Client: The target is sucrose-6-phosphate hydrolase from Bacillota, possibly one domain of it: MRQWTRQERYRILHDPQELWDMHEKISKSNYRQSFHIQPITGLLNDPNGFVWHDNKWHLFYQWCPWGAVHGLKYWYHIVSKDLVTWKNLGVCIMPDREYDNKGAYSGSAMPIGDSLYLYYTGNHRDEDWTRRSYTCLAKLKDDGWVEKYPLPLFGPNPKYSEHQRDPKIFM
The starting nanobody, numbered sequentially along its chain, is: DVQLQESGGGLVQAGGSLRLSCAASGSLPLYFRVGWWRQAPGKEREFVARINSDGGTLLADSVKGRFTISIDSAENTLALQMNRLKPEDTAVYYCFARFAPDYWGQGTQVTVSS

In silico complex, binder last:
């Protein structure tokens, strides 16, 4: 089994045919039959949002197009009226800003009034690969478009060192 | 890699019709969303219509009942049928396709004279 380089894991997927070709190969592979027992995995254990809004259930989950490798992540959006049949709406948050240039990570979906807000962690990497994270906000618009707020709500978020279990708030 | 090219714009009198087309180098049904936005001079780009990958359509309130959006999968073209055009529909119309980044066409001018 080949290890993926960092460059491969974080490249942007430009071509829908490439996704389809990967899906076809996975669906016909013996490894695909094994992966049917392994779910689409971290998404089922920790979905980013699962809410009733506008007379339907919304499910948002982290999606990496390169399969089970850790890499560039998006938010994927599906909806259902009955929790049985799901409509696939596709990517709704993509890493297209400086503050999330290497991924849209975990968060939540929160209905407030008639609006649905999406809170997420923006994953940023500097040129030297130093990680910075931000707490970011987006809104689901009536046209089905998720609009990001121009700037993060907070950040860079504090980092936790292994030798500091308590934050340095009192020091 | 993905190229989108609009056609069908032009000058038309109020009450008239135009049909815009968007040819794509990639297969339109494989995108998460495809659709049309427009930008009038001095205004922000605004949503007009889209089709989701499940076939579901949405039109902006300002064009509902007058515009129709469709995909011809055999010819791989996205169409916007615009009827009962008004001067306020004057704009550059952009084809877009959503995948993992968004792709935009170059735009086609629609001018509706009073």
């Amino acid at each position: 089994m080949r290890q993926w380089t960092r460059q491969e894991r974080y490249r942007i997927l430009h071509d829908p045919q490439e996704l389809w070709d990967m899906h076809e190969k996975i669906s016909k592979s013996n490894y695909r039959q094994s992966f049917h027992i392994q779910p689409i995995t971290g998404l089922l254990n920790d979905p980013n949002g699962f809410v009733w809004h506008d007379n339907k259930w919304h499910l948002f989950y982290q999606w990496c197009p390169w399969g089970a490798v850790h890499g560039l992540k998006y938010w994927y959006h599906i909806v259902s009226k009955d929790l049985v049949t799901w409509k696939n709406l596709g990517v709704c948050i993509m890493p297209d800003r400086e503050y999330d240039n290497k991924g849209a990570y975990s968060g939540s979906a929160m209905p407030i009034g008639d609006s649905l807000y999406l809170y997420y962690t923006g994953n940023h990497r500097d040129e030297d690969w130093t990680r910075r994270s931000y707490t970011c906000l987006a809104k689901l618009k009536d046209d089905g478009w998720v609009e990001k707020y121009p700037l993060p709500l907070f950040g860079p978020n504090p980092k936790y060192s292994e030798h500091q279990r308590d934050p340095k708030i009192f020091m | 890699d993905v190229q989108l090219q609009e056609s069908g714009g032009g000058l038309v009198q109020a009450g008239g019709s135009l049909r815009l087309s968007c040819a794509a180098s990639g297969s339109l049904p494989l995108y998460f969303r495809v659709g049309w936005w427009r930008q009038a001079p001095g205004k922000e780009r605004e949503f007009v219509a889209r089709i989701n990958s499940d076939g579901g359509t949405l039109l902006a309130d300002s064009v509902k009942g007058r515009f129709t959006i469709s995909i011809d999968s055999a010819e791989n073209t996205l169409a916007l049928q615009m009827n009962r055009l008004k001067p306020e529909d004057t704009a550059v119309y952009y084809c877009f396709a959503r995948f993992a980044p968004d792709y935009w066409g170059q735009g086609t001018q629609v001018t509706v004279s009073s």

Consultant: All structures and binding outcomes here are computed, not measured.

Client: What happens with the binder's Asp54 to Trp in CDR2 and Phe96 to Leu in CDR3?

Consultant: The variant ranks far worse, with no reliable pose. Asp54 only grazes the target's Lys87, while Phe96 rests against its Trp145. Added bulk or a lost aromatic contact could be responsible.

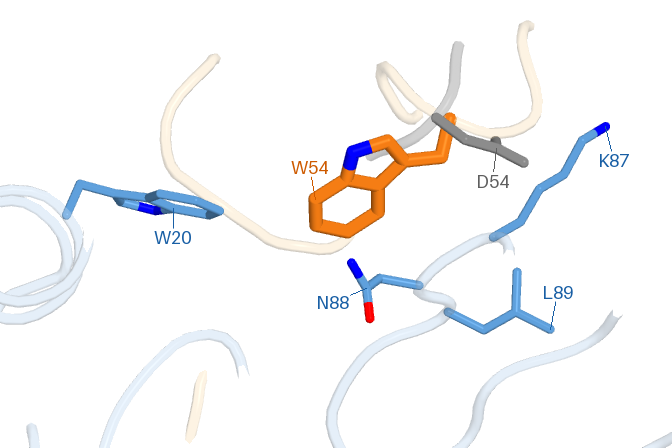
Asp54 to Trp near the target's Lys87 and Asn88, with the old side chain gray, the new one orange and target residues blue. Each close-up shows one of several predicted models, with close polar atoms joined by dashes; only those that persist from model to model count as bonds in the text.

Client: And Arg98 to Ser with Ala100 to Lys, both in CDR3?

Consultant: Computed binding drops sharply, and the complex cannot be modelled with confidence. Serine probably cannot match Arg98's reach to the target's Trp145, and lysine puts a long, charged chain where alanine meets the target's Tyr74.

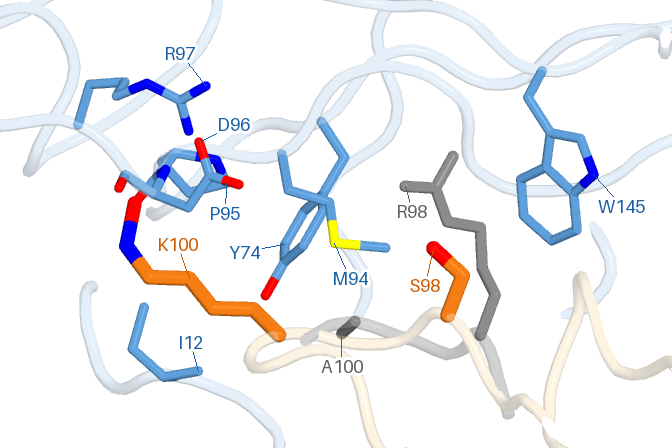
Arg98 to Ser and Ala100 to Lys, with the target's Tyr74 and Trp145.

Client: What about Arg33 to Phe in CDR1 and Pro101 to Arg in CDR3?

Consultant: Predicted binding is about the same, so the parent sequence stays. Position 33 trades a hydrogen bond to the target's Gly144 backbone for packing against Trp145, and position 101 moves from the target's His14 to Ile12. The binder's Tyr103 loses its bond to the His14 backbone. Gains and losses may cancel.

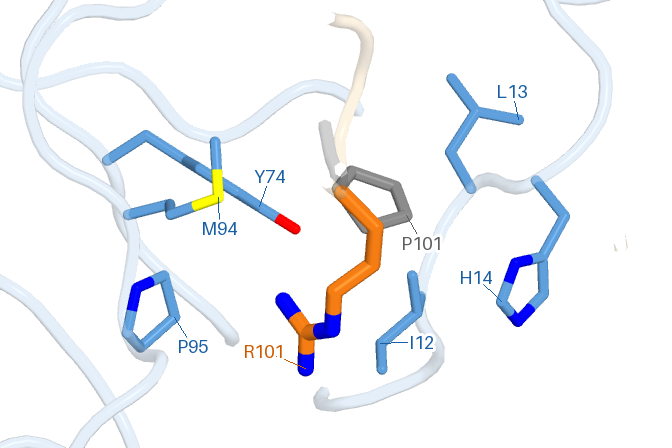
Pro101 to Arg beside the target's Ile12 and His14.

Client: How do Leu30 to His in CDR1 and Phe99 to Leu in CDR3 fare?

Consultant: They rank better and enter the parent sequence. On the target's helix, His30 keeps Pro16 and exchanges Gln17 for Trp20, also hydrogen bonding to it through the binder's backbone. Leu99 still lies along the target's Leu13 to Pro16 but no longer reaches Leu19. The new Trp20 contact or the smaller side chain at 99 may help.

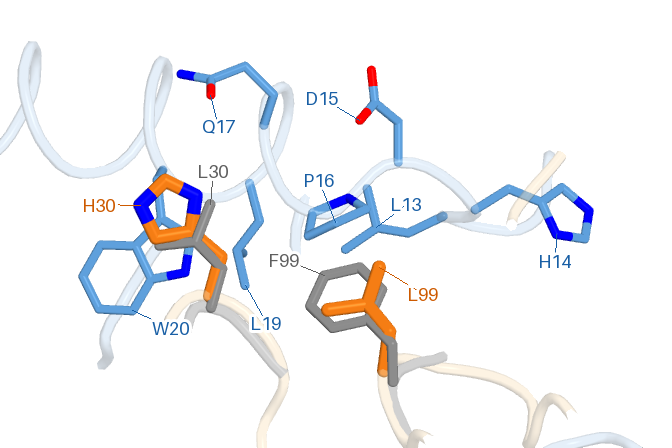
Leu30 to His and Phe99 to Leu, with the target's Leu13 to Pro16 and Trp20.

Client: What of Arg33 to Ser with Ser53 to Leu in CDR2?

Consultant: Computed binding goes up, and both edits carry forward. Arg33's bonds to the target's Leu89 and Gly144 backbones give way to a serine hydrogen bond with Trp145. Ser53 only brushes the target's Asn88, whereas leucine lies against its helix at Leu19, Trp20 and His23, a good match for a hydrophobic side chain. The pose shifts, moving the binder's Phe32 from the target's Tyr76 and Gly90 to Tyr74, Met94 and Trp145. That reseating may contribute.

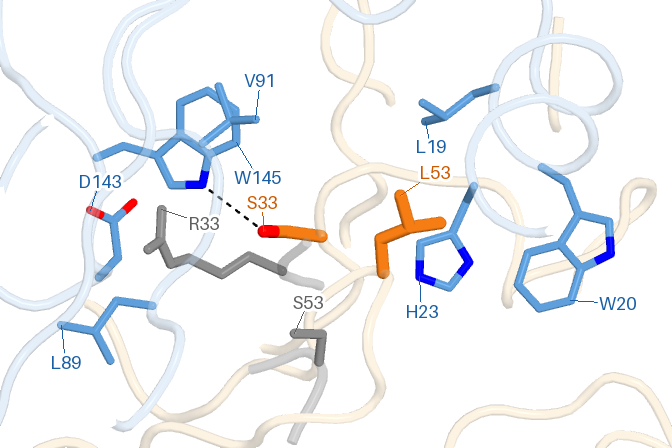
Arg33 to Ser and Ser53 to Leu, with the target's Leu19, Trp20, His23 and Trp145.

Client: Suppose we make Phe32 to Tyr in CDR1 and Asp54 to Tyr?

Consultant: Predicted binding is much weaker. Tyr32 hydrogen bonds to the target's Tyr74 and Leu13 backbone but loses Trp63 and Val91. Tyr54 replaces aspartate's bonds to the target's Tyr76 and Asn88 with packing against His23, Trp63 and Tyr76. Burying a hydroxyl at 32 or losing the polar bonds at 54 may be costly.

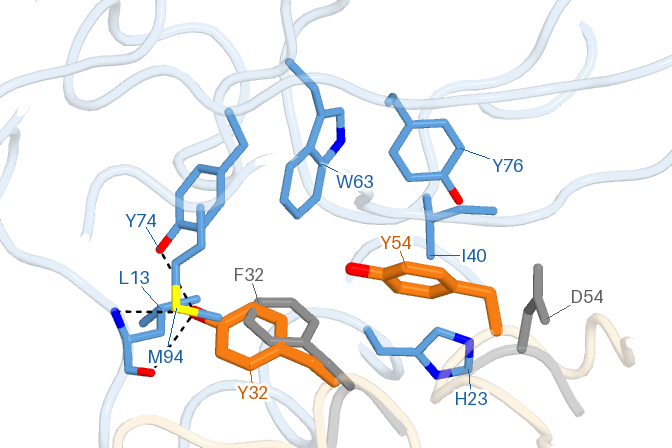
Phe32 to Tyr and Asp54 to Tyr, with the target's Trp63, Tyr74 and Tyr76.

Client: And Tyr31 to Pro with Ser33 to Arg, in CDR1?

Consultant: This ranks far worse and yields no dependable pose. It removes the tyrosine against the target's Pro16 and the serine bonded to Trp145. Proline may distort the loop, or arginine may not fit the shifted arrangement.

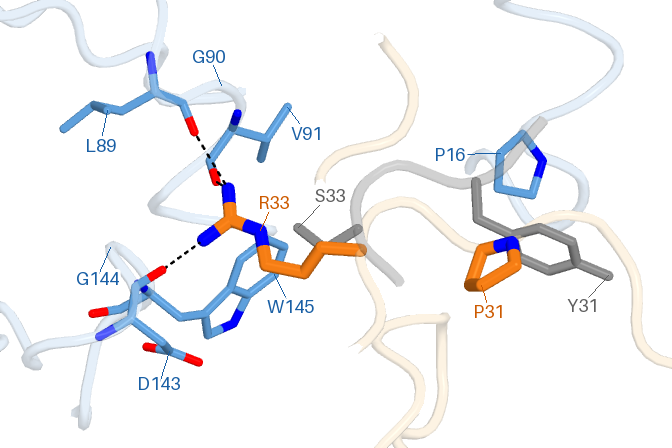
Tyr31 to Pro and Ser33 to Arg, with the target's Pro16 and Trp145.

Client: What do His30 to Ser and Leu99 to Phe do?

Consultant: They are predicted to weaken binding. Ser30 keeps the target's Pro16 but loses Trp20, which the binder's Pro29 picks up. Phe99 regains the target's Leu19, yet Phe32 loses Tyr74 and Ser33 loses its bond to Trp145. The larger ring may unsettle its neighbours.

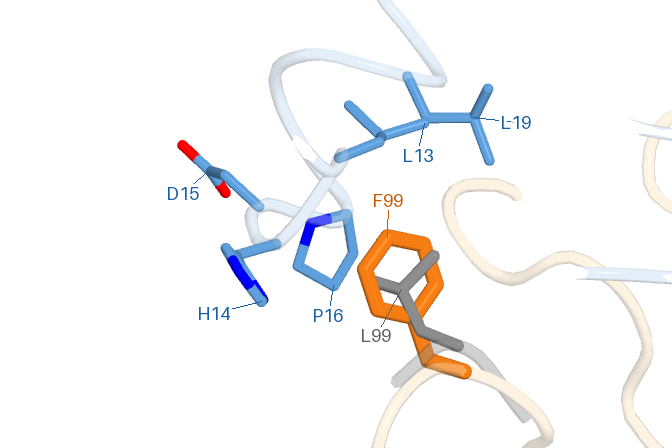
Leu99 to Phe beside the target's Leu13 to Pro16 and Leu19.

Client: How about Leu53 to Phe with Leu99 to Ile?

Consultant: Computed binding is essentially unchanged, and the parent sequence stays. Phe53 exchanges the target's Trp20 for Trp63, and Ile99 covers the same stretch as leucine. The binder's Phe32 gains Leu13, while Arg98 loses a salt bridge to the target's Asp143. These hydrophobic swaps seem tolerable together.

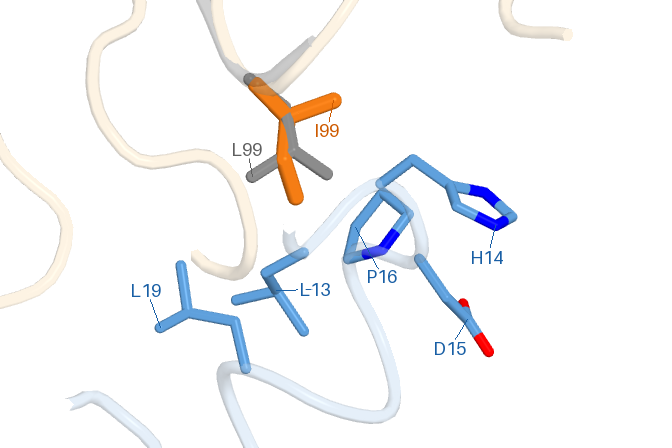
Leu99 to Ile along the target's Leu13 to Pro16.

Client: And Leu53 to Ile with Leu99 to Phe?

Consultant: That variant ranks worse. Ile53 adds the target's Ile40 and Phe99 adds Leu19, but the binder's Ala100 loses Ile12 and a backbone hydrogen bond to His14. Phe99 again accompanies a decline, suggesting it crowds this spot, though it is never edited alone.

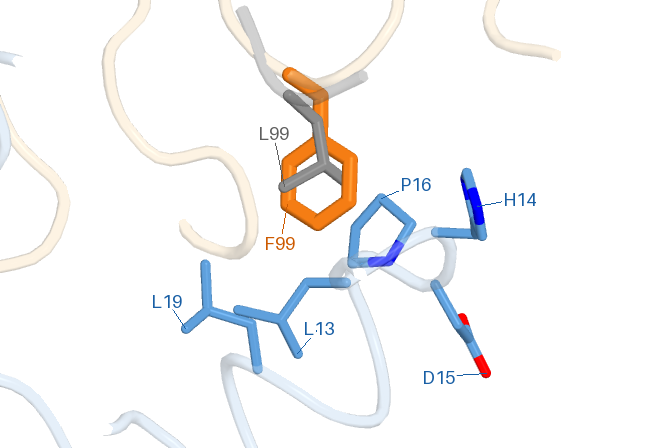
Leu99 to Phe, with the target's Leu13, His14 and Leu19.

Client: What follows from Pro29 to Ser in CDR1 and Gly56 to Val in CDR2?

Consultant: Predicted binding is stronger, and this becomes the parent sequence. Ser29, like proline, only skims the target's Trp20. Gly56 has no steady contact, and valine just brushes the target's Lys87 to Leu89. The binder's Asp54 gains a hydrogen bond to His23, while Thr57 loses a backbone bond to Lys87 and Leu99 loses Leu13. The contacts do not clearly explain the gain.

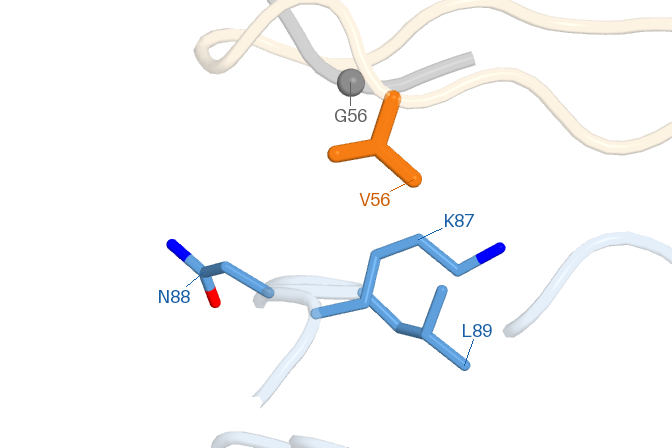
Gly56 to Val beside the target's Lys87, Asn88 and Leu89.

Client: What about Ser33 to Leu with Asn52 to Asp in CDR2?

Consultant: Computed binding goes down steeply. Leu33 touches the target's Trp145 but cannot keep serine's hydrogen bond. Asp52 forms a salt bridge with the target's Lys87 in place of asparagine's bonds to the Asn88 and Leu89 backbone, perhaps because it lacks the amide donor. The pose shifts, and the binder's Phe32 slips back to Tyr76 and Gly90.

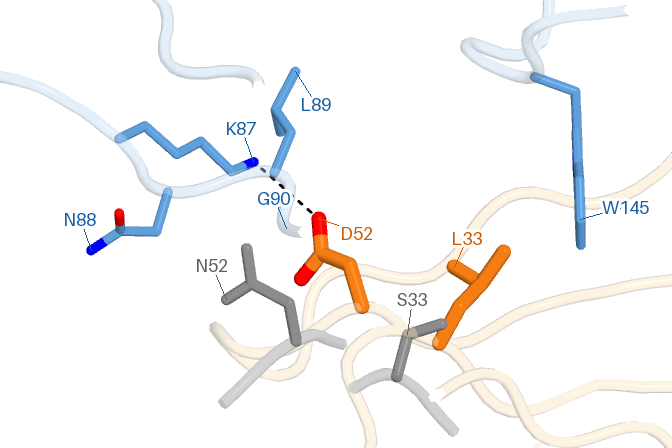
Ser33 to Leu and Asn52 to Asp, with the target's Lys87 to Leu89 and Trp145.

Client: And Leu58 to Thr in CDR2 with Ala100 to Ile?

Consultant: The pair ranks much worse. Thr58 still touches the target's Asp143. Ile100 keeps alanine's contact with the target's Ile12 and extends to Tyr74 and Val91, while the pose shifts and the binder's Phe32 leaves Tyr74, Met94 and Trp145. Isoleucine may be taking space that Phe32 needs.

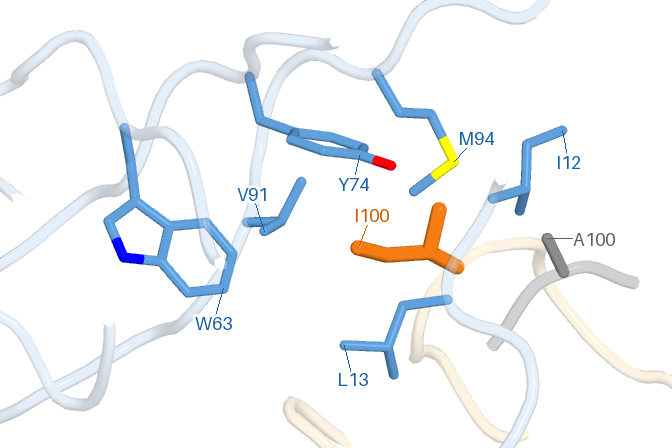
Ala100 to Ile, with the target's Ile12, Tyr74 and Val91.

Client: How does Asp54 to Phe with Leu99 to His do?

Consultant: It is predicted to weaken binding greatly. Phe54 gives up hydrogen bonds to the target's His23 and Asn88 to lie against Ile40, Tyr76 and Gly90. His99 bonds to the target's His14 backbone but loses leucine's packing. The pose shifts, and the binder's His30 and Tyr31 leave Pro16. Either lost polar bonds at 54 or lost hydrophobic contact at 99 could explain it.

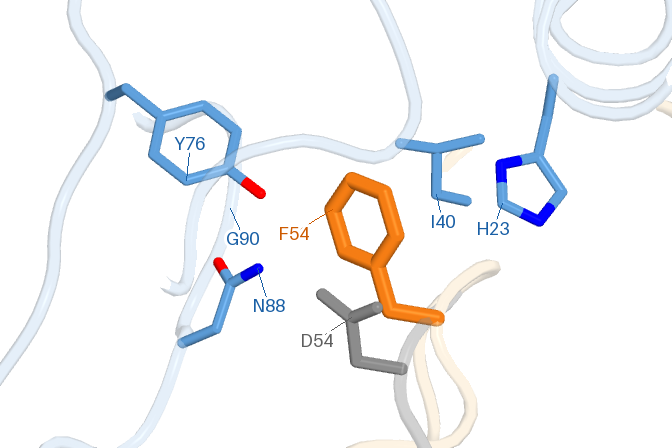
Asp54 to Phe, with the target's His23, Tyr76 and Asn88.

Client: What happens with His30 to Trp and Arg50 to Val in CDR2?

Consultant: Predicted binding is far weaker, with no trustworthy pose. Valine cannot make Arg50's hydrogen bonds to the target's Leu89 and Asp143 backbones, and tryptophan may be too large for histidine's place against Pro16 and Trp20.

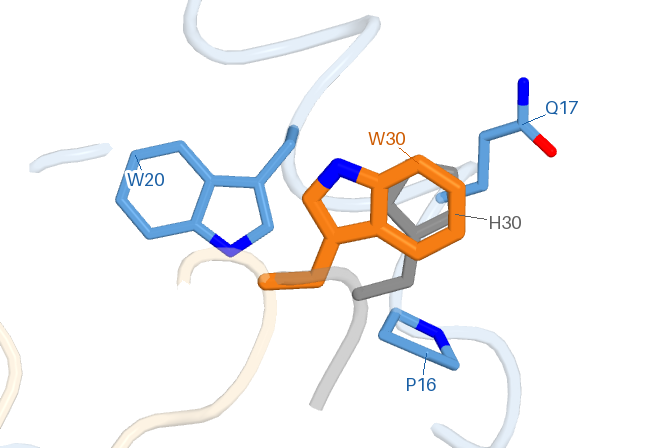
His30 to Trp near the target's Pro16, Gln17 and Trp20.

Client: And Tyr31 to His with Arg98 to Val?

Consultant: This ranks far worse, and its placement is uncertain. Tyr31 rests against the target's Pro16, while Arg98 pairs with Asp143 and lies against Trp145. Valine lacks that charge and reach, though the smaller ring at 31 may also matter.

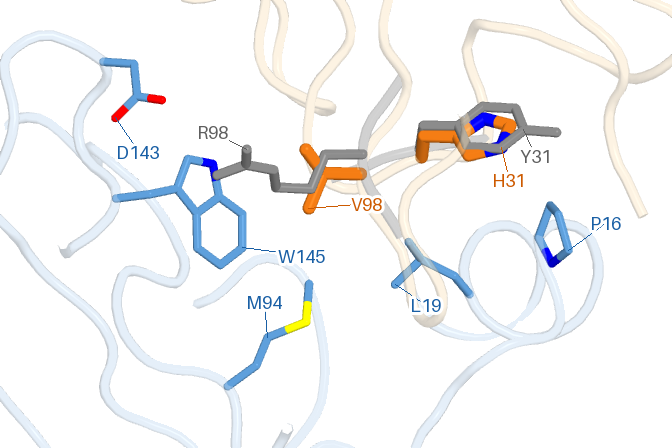
Tyr31 to His and Arg98 to Val, with the target's Pro16, Asp143 and Trp145.

Client: Which design is best overall?

Consultant: The one carrying Ser29, His30, Ser33, Leu53, Val56 and Leu99 ranks far better than the start, with a confidently predicted interface: DVQLQESGGGLVQAGGSLRLSCAASGSLSHYFSVGWWRQAPGKEREFVARINLDGVTLLADSVKGRFTISIDSAENTLALQMNRLKPEDTAVYYCFARLAPDYWGQGTQVTVSS

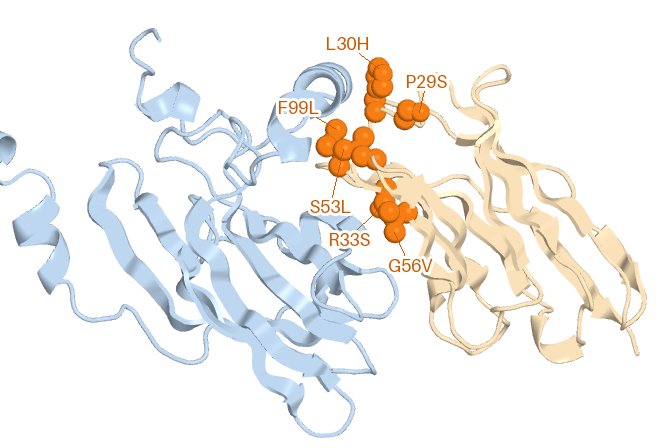
The final complex, with the target pale blue, the binder pale orange and side chains that differ from the start as orange spheres.

Client: What does this target want from a binder?

Consultant: Every edit comes paired, so individual preferences are inferences. The predictions favor the binder's Phe32 nestled among the target's Leu19, Trp63, Tyr74, Val91, Met94 and Trp145, with a small polar Ser33 and a small Ala100 leaving it room. The target's helix suits rings at binder positions 30 and 31, as in His30 and Tyr31, and leucine or phenylalanine at 53. Its His14 to Pro16 stretch suits leucine or isoleucine at 99.

They also favor polar partners: the binder's Arg50 and Asn52 for the target's backbone around Leu89, Asp54 for His23 and Asn88, and Arg98 for Asp143 and Trp145. They argue against aromatics at 54 or 99, bulk at 100, a hydroxyl at 32, and replacing Tyr31, Arg50, Asn52 or Arg98, especially where Phe32 is displaced.